# Substitutions in a nanobody against a C2 domain-containing protein

The target is a C2 domain-containing protein from Salmoninae.

Target sequence: MGEIKVALKKEVKQEGDQLILEVLQCRNITYKFKSPDHLPDLYVKLYVVNVATQKRIIKKKTRVCRHDREPSFNETFRFSLNPTGHSLQLFLVSNGGKFMKKTLIGEAYIWLDKVDMRKRVVSWHKLLVSSTHNQS

Starting nanobody, numbered sequentially along the chain: QVQLVESGGGLVQAGGSLRLSCAASGFTISGRIAAWYRQAPGKEREWVAAISPDGSYTKYADSVKGRFTISRDNAKNTVYLQMNSLKPEDTAVYYCYVLTFGGYWGQGTQVTVSA

Here is the predicted structure of the unmutated complex.
Amino acid sequence: MGEIKVALKKEVKQEGDQLILEVLQCRNITYKFKSPDHLPDLYVKLYVVNVATQKRIIKKKTRVCRHDREPSFNETFRFSLNPTGHSLQLFLVSNGGKFMKKTLIGEAYIWLDKVDMRKRVVSWHKLLVSSTHNQS
Amino acid sequence: QVQLVESGGGLVQAGGSLRLSCAASGFTISGRIAAWYRQAPGKEREWVAAISPDGSYTKYADSVKGRFTISRDNAKNTVYLQMNSLKPEDTAVYYCYVLTFGGYWGQGTQVTVSA
Repeated sequence: MGEIKVALKKEVKQEGDQLILEVLQCRNITYKFKSPDHLPDLYVKLYVVNVATQKRIIKKKTRVCRHDREPSFNETFRFSLNPTGHSLQLFLVSNGGKFMKKTLIGEAYIWLDKVDMRKRVVSWHKLLVSSTHNQS
Repeated sequence: QVQLVESGGGLVQAGGSLRLSCAASGFTISGRIAAWYRQAPGKEREWVAAISPDGSYTKYADSVKGRFTISRDNAKNTVYLQMNSLKPEDTAVYYCYVLTFGGYWGQGTQVTVSA
């Protein structure tokens, strides 16, 4: 379904730890839009989730990248939290316009315990087919 | 219709073993974080174990480390919990959870460990 590129870093500050997330870009989006020439308006909706409780403790979204099948968002989000025990959920969403419903294109999941964030780590993650789109 | 169905629960003597299974239908678990939780009567639901999308990283609650093993078979769309050296305090309803857009919970399977 494509890939999403993110960067992750943990910064230790006097007021506490910060998780820094950069949502960079997507590539190889294979979702079947209305036509092969359709240029979608795309954004990323994201959640930080506590794994033990499964509660979504933070919700953010990027700006919309208009008319682009390979969007570059390059947005930075800063959160005051210790990333240990948390996961990041990323959802690529097509904004179908004023008169059309939003469509969940793909999903990516990152378990933050798995990432050594002492330095900025840049990685591509697979966008999974949405469970709500398996039966179109 | 998305569904998670737990199985493998039952009554077992202390020191015994059980293997729980969680079969997913209507969506694919490959690439998603999966976890097990449990809830004893009169207590809050507590996390037991979690497994990374590709199965390469696992994490356990301290109370079950060394005794329980979470695993997954993405080809069978199934998550497992192997429970060894069971204790009466492990008695609970065990719930499977898979992280998706809305989050999916199974209906639970009862595990009862007798002294």

All structures and binding outcomes described here are computed, not measured.

## I51L and T100I

The variant combining I51L in CDR2 with T100I in CDR3 underperforms the starting design in silico. Originally, binder Ile51 grazes target Trp111, and binder Thr100 lies loosely against a patch including target Gln89, Glu107 and Tyr109. The variant has no reliable modelled placement, and such faint contacts do not explain the loss. Neither substitution is kept.

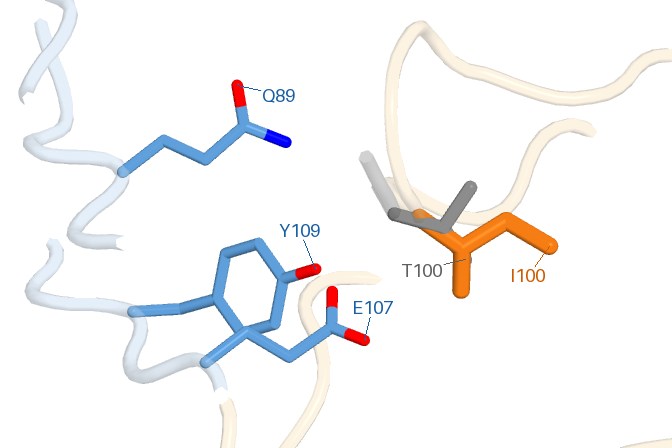
T100I near target Gln89, Glu107 and Tyr109, with the old side chain gray, the new one orange and target residues blue. Dashes in these pictures mark polar contacts in a single prediction; some don't hold up in repeat predictions, and the text doesn't count them.

## I29V and Y57G

Together, I29V in CDR1 and Y57G in CDR2 give a predicted gain. Binder position 29 makes no consistent target contact in either form. Binder Tyr57 rests against target Trp111, Asp113 and Lys114, whereas glycine only brushes Trp111 and Lys114. Binder Tyr37 also loses its hydrogen bonds to target Val51 and Gln54, and binder Asp54 its salt bridge to target Lys114.

Lost contacts do not account for a gain, although glycine may let the loop relax. This variant becomes the best design so far.

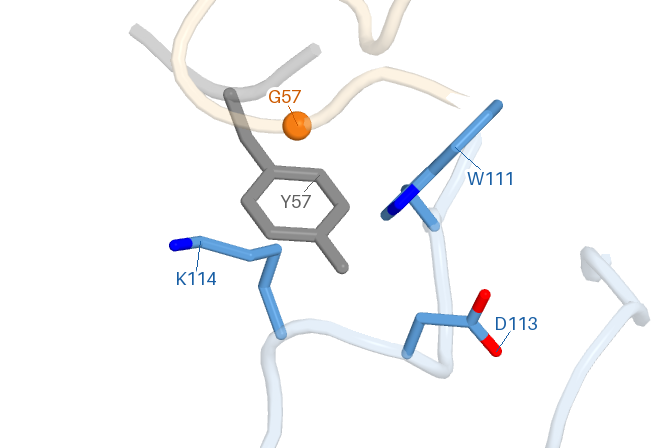
Y57G beside target Trp111, Asp113 and Lys114.

## S52W

S52W in CDR2 causes a large predicted loss. The binder's small Ser52 sits against target Trp111, and with tryptophan in its place the complex cannot be modelled confidently. There is probably too little room for another indole ring. Serine stays.

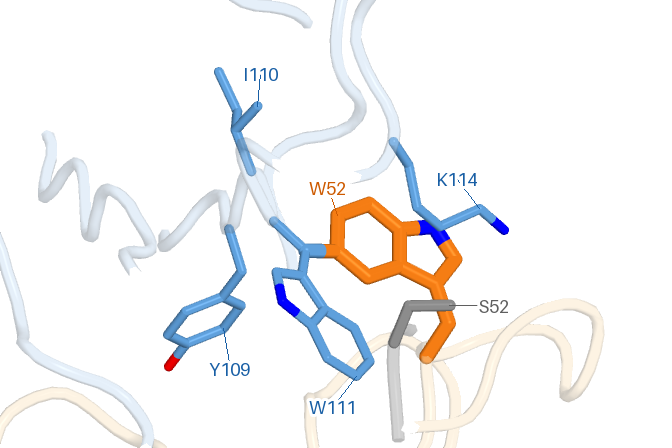
S52W with target Tyr109, Ile110, Trp111 and Lys114.

## F101A

With F101A in CDR3, the nanobody outperforms the best design so far in silico. Binder Phe101 lies against target Phe91 and Leu104. Alanine gives up the leucine but retains the Phe91 contact and a main-chain hydrogen bond to target Arg56.

Elsewhere, the backbone of binder Thr100 now bonds to target Gln89, binder Tyr37 bonds to the backbone of target Ala52, and binder Pro53 meets target Tyr109. Removing the ring may let the whole binding face settle better. Ala101 is carried forward.

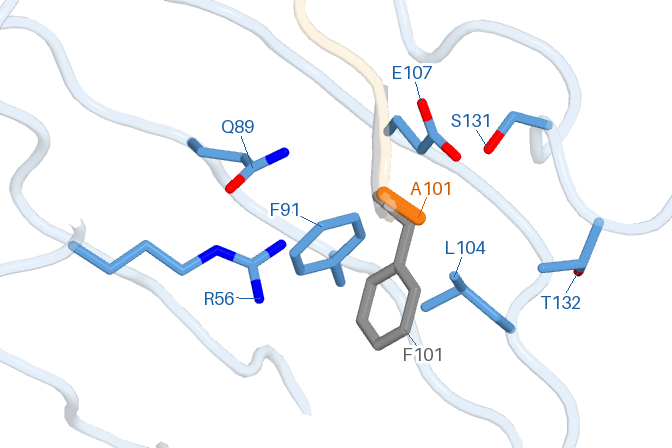
F101A among target Arg56, Gln89, Phe91 and Leu104.

## T28S, Y97F and G102E

A predicted gain follows from T28S in CDR1 with Y97F and G102E in CDR3. Binder position 28 has no lasting target contact before or after. Binder Phe97 leans on target Gln54 as tyrosine does, suggesting that the hydroxyl is dispensable, and binder Glu102 adds a glancing contact with target Thr132. These small differences do not reveal which substitution helps. All three are retained.

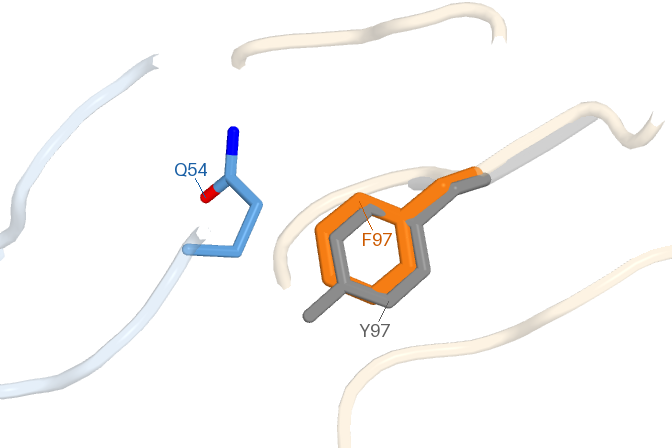
Y97F next to target Gln54.

## S30A, L99Y and Y104F

The variant with S30A in CDR1 and L99Y and Y104F in CDR3 underperforms in silico. Binder position 30 still skims target Leu128, while binder Phe104 sits more firmly on target Ser131 than tyrosine does.

Binder Leu99 spans target Gln89 and Tyr109. Its tyrosine replacement keeps Tyr109 and bonds to the backbone of target Val51, but leaves Gln89, which also loses its bond to binder Thr100. That loss may outweigh the additions, which include binder Trp105 against target Gln54. The variant is dropped.

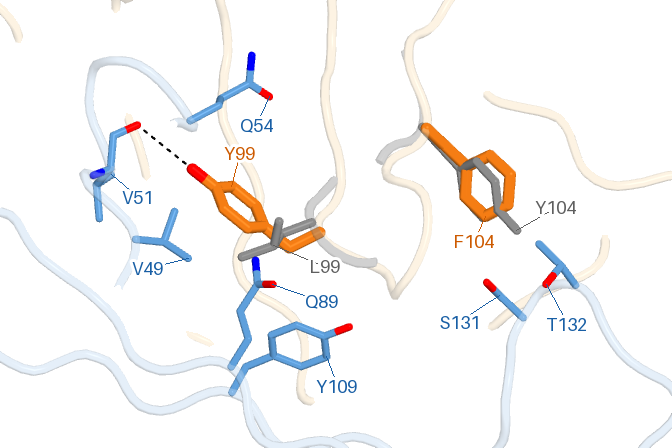
L99Y and Y104F with target Val51, Gln89, Tyr109 and Ser131.

## K59W

K59W in CDR2 underperforms by a wide margin in silico. Binder Lys59 lies along target Gly85 and Trp111, whereas the tryptophan variant has no dependable bound model. A slender, flexible chain seems to fit where a rigid ring cannot, and its positive charge may also suit nearby target Asp113. Lysine is retained.

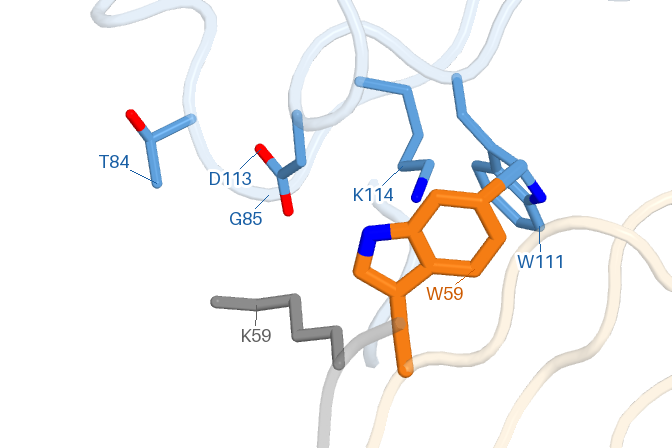
K59W near target Gly85, Trp111 and Asp113.

## G57D, T100S and A101F

Combining G57D in CDR2 with T100S and A101F in CDR3 brings a large predicted loss. Binder Asp57 hydrogen-bonds to target Trp111 and contacts target Lys114, but approaches the like charge of target Asp113. Binder Ser100 lacks threonine's backbone bond to target Gln89.

The restored binder Phe101 again reaches target Leu104 and bonds through its backbone to target Tyr109, while binder Pro53 and Lys59 leave target Tyr109 and Gly85, respectively. Reversing the favorable F101A plausibly contributes, though its share is uncertain. None is kept.

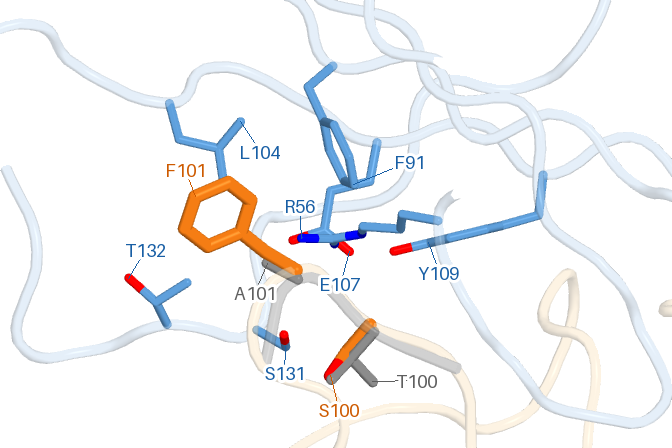
A101F and T100S with target Arg56, Phe91, Leu104 and Tyr109.

## R32Y, S52I and G57Q

R32Y in CDR1, joined by S52I and G57Q in CDR2, strongly underperforms in silico. Binder Arg32 forms a salt bridge with target Glu107, rests on target Tyr109 and Leu128, and bonds to the backbone of target Val129. Tyrosine removes that charge, while the other substitutions add bulk beside target Trp111. Crowding at binder position 52 would agree with S52W, but the variant's placement is too uncertain to show it. All three are discarded.

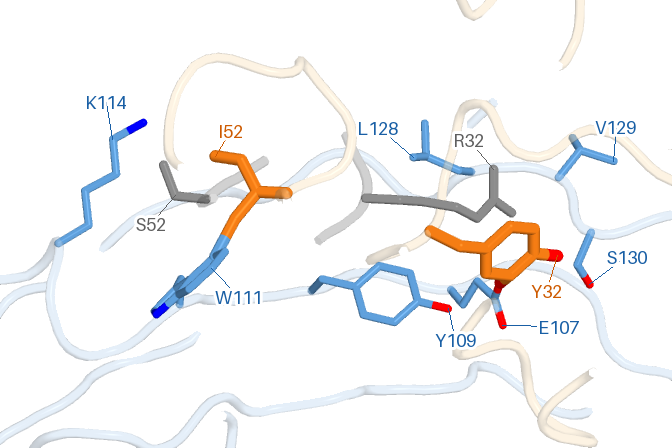
R32Y and S52I with target Glu107, Tyr109, Trp111 and Leu128.

## I51Y

On its own, I51Y in CDR2 produces a predicted loss. Either side chain only grazes target Trp111. Binder Tyr37 exchanges its bond to target Ala52 for bonds to target Val51 and Gln54, binder Phe27 meets target Ser131, and binder Lys59 leaves target Gly85. The larger ring may act indirectly, by shifting how the nanobody sits. Isoleucine remains.

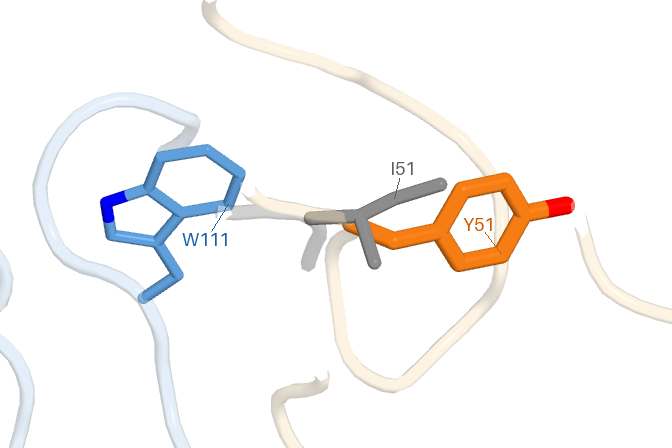
I51Y beside target Trp111.

## Y104L

Y104L in CDR3 leaves predicted performance essentially unchanged. Binder Tyr104 has only a faint contact with target Ser131, and leucine has no persistent partner. Binder Ile33 gains contact with target Tyr109 as binder Leu99 loses target Gln89. The aromatic ring appears to contribute little, and the best design so far stands.

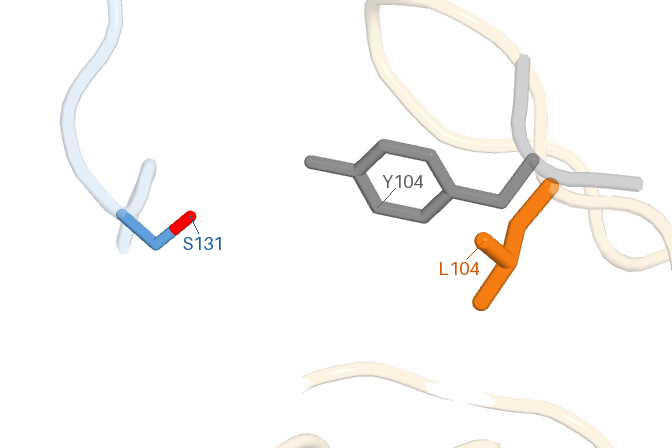
Y104L near target Ser131.

## R32H and T100V

A large predicted loss accompanies R32H in CDR1 with T100V in CDR3. Binder His32 still rests on target Tyr109 and Leu128 but, shorter and mostly neutral, lacks arginine's links to target Glu107 and Val129. Binder Val100 contacts target Ser130 instead of bonding to target Gln89.

The backbones of binder Leu99 and Ala101 find new hydrogen bonds, while Ala101 leaves target Phe91 and binder Pro53 leaves target Tyr109. This suggests a displaced CDR3, though either substitution could cause the loss. Neither is adopted.

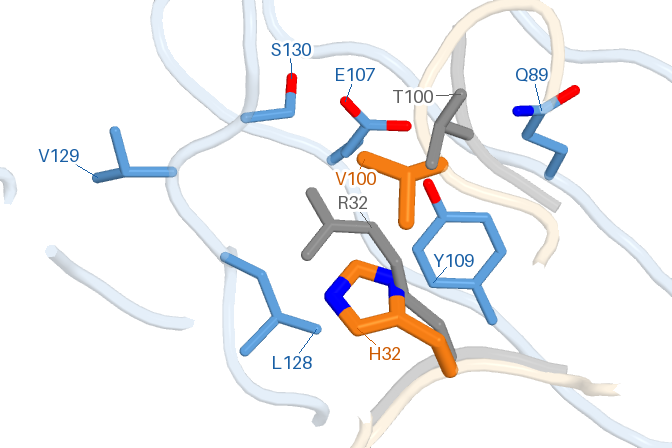
R32H and T100V with target Gln89, Glu107, Tyr109 and Ser130.

## R32F and A101Q

The pairing of R32F in CDR1 and A101Q in CDR3 underperforms heavily in silico. No trustworthy bound arrangement emerges. Phenylalanine cannot reproduce arginine's salt bridge to target Glu107, and glutamine puts a longer, polar chain where alanine meets target Phe91. Both are plausible costs, and both substitutions are set aside.

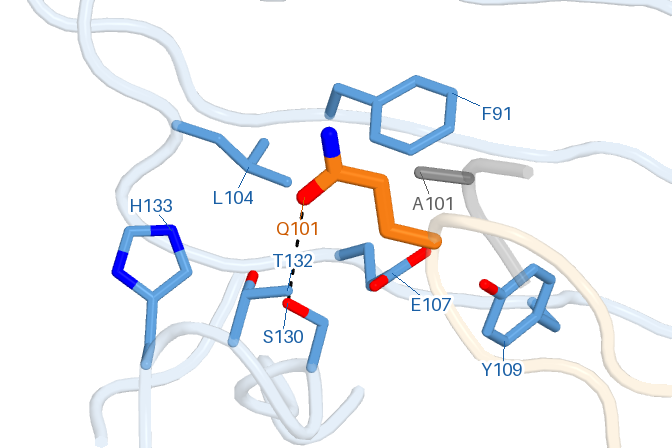
A101Q among target Phe91, Leu104, Glu107 and Tyr109.

## Y104R

With Y104R in CDR3, the variant is about level with the best design so far in silico. Arginine replaces tyrosine's light touch on target Ser131 with a hydrogen bond to that residue's backbone. Such a bond may barely repay the cost of displacing water and ordering a flexible chain. Tyrosine stays.

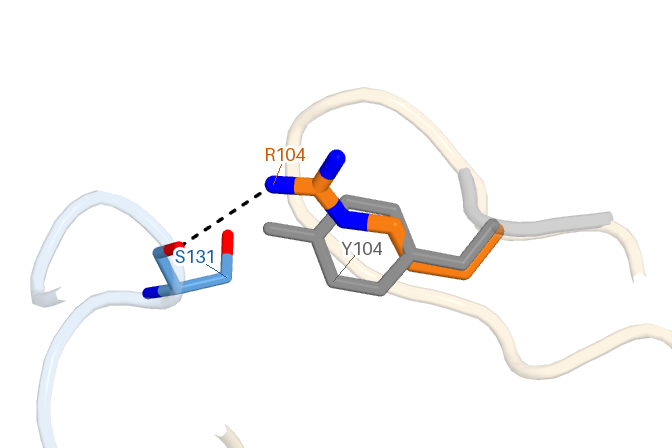
Y104R beside target Ser131.

## G31R, P53Y and T100I

G31R, P53Y and T100I, one in each CDR, yield a large predicted loss. Beforehand, binder Gly31 skims target Tyr109 and Leu128, binder Pro53 sits on that same tyrosine, and the backbone of binder Thr100 bonds to target Gln89. Added bulk could crowd Tyr109, but without a reliable model of the complex the cause is unresolved. The variant is not kept.

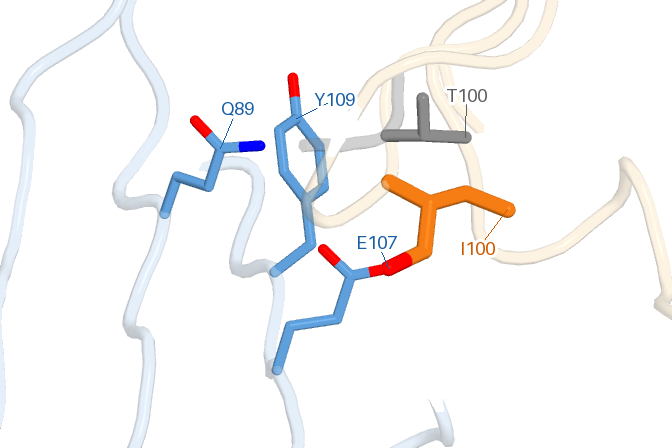
T100I with target Gln89, Glu107 and Tyr109.

## R32Y, G57D and E102Y

R32Y, G57D and E102Y, spread across the three CDRs, make no clear predicted difference. Binder Tyr32 loses the salt bridge to target Glu107 but preserves contact with target Tyr109 and Leu128, and bonds to the backbone of target Ser130 instead of Val129. Binder Asp57, although close to target Asp113, bonds to target Trp111 and forms a salt bridge with target Lys114. Binder position 102 trades a faint contact with target Thr132 for one with target Leu104.

The new interactions may offset the lost ones, so arginine is apparently replaceable in some settings. The best design so far is unchanged.

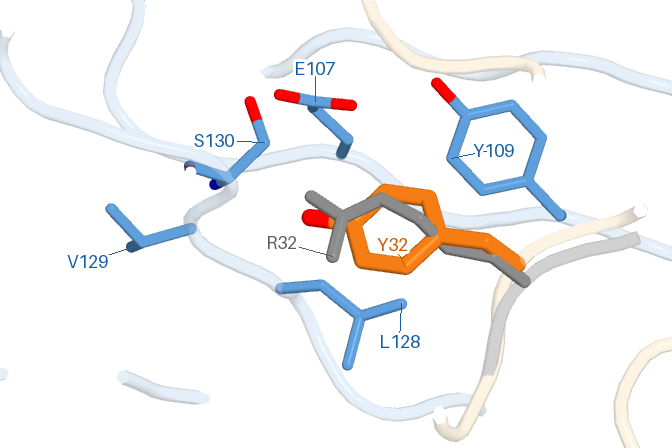
R32Y among target Glu107, Tyr109, Leu128, Val129 and Ser130.

## The final design and what the target favors

The best design overall carries T28S, I29V, Y57G, Y97F, F101A and G102E. It far outperforms the starting nanobody in silico, and its interface is predicted with confidence.

Final sequence: QVQLVESGGGLVQAGGSLRLSCAASGFSVSGRIAAWYRQAPGKEREWVAAISPDGSGTKYADSVKGRFTISRDNAKNTVYLQMNSLKPEDTAVYYCFVLTAEGYWGQGTQVTVSA

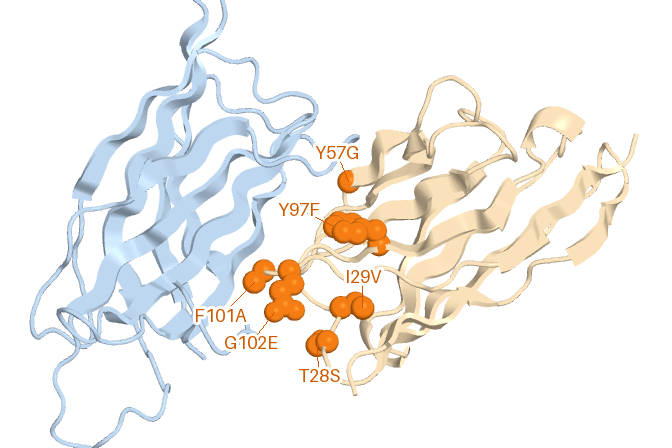
The whole final complex, with the target pale blue, the binder pale orange and side chains that differ from the start as orange spheres.

The predictions favor a binder that fits closely around the target's aromatic strand residues. Binder Ile33, Ala50, Ser52 and Lys59 surround target Trp111, while binder Pro53 and Leu99 cover target Tyr109. Small serine at 52 and flexible lysine at 59 are strongly preferred to tryptophan, and isoleucine at 51 to tyrosine. Glycine serves at 57, although its effect is never isolated.

In CDR3, the favored pattern is compact side chains with main-chain hydrogen bonds: binder Ala101 meets target Phe91 and bonds to target Arg56, while binder Leu99 and Thr100 engage target Gln89. Every variant replacing Thr100 shows a predicted loss, though always alongside other substitutions. Binder position 104 tolerates aromatic, aliphatic and charged residues alike.

At binder position 32, the predictions favor a side chain that both covers target Tyr109 and Leu128 and makes polar links, as arginine does and tyrosine can in one combination. The binder's aromatic Tyr37, Trp47 and Phe97 complete the interface at the target loop bearing Ala52 and Gln54. The main thing to avoid is added bulk at binder positions 51, 52, 59 and 101, where a larger ring lowers predicted performance even when it brings new contacts.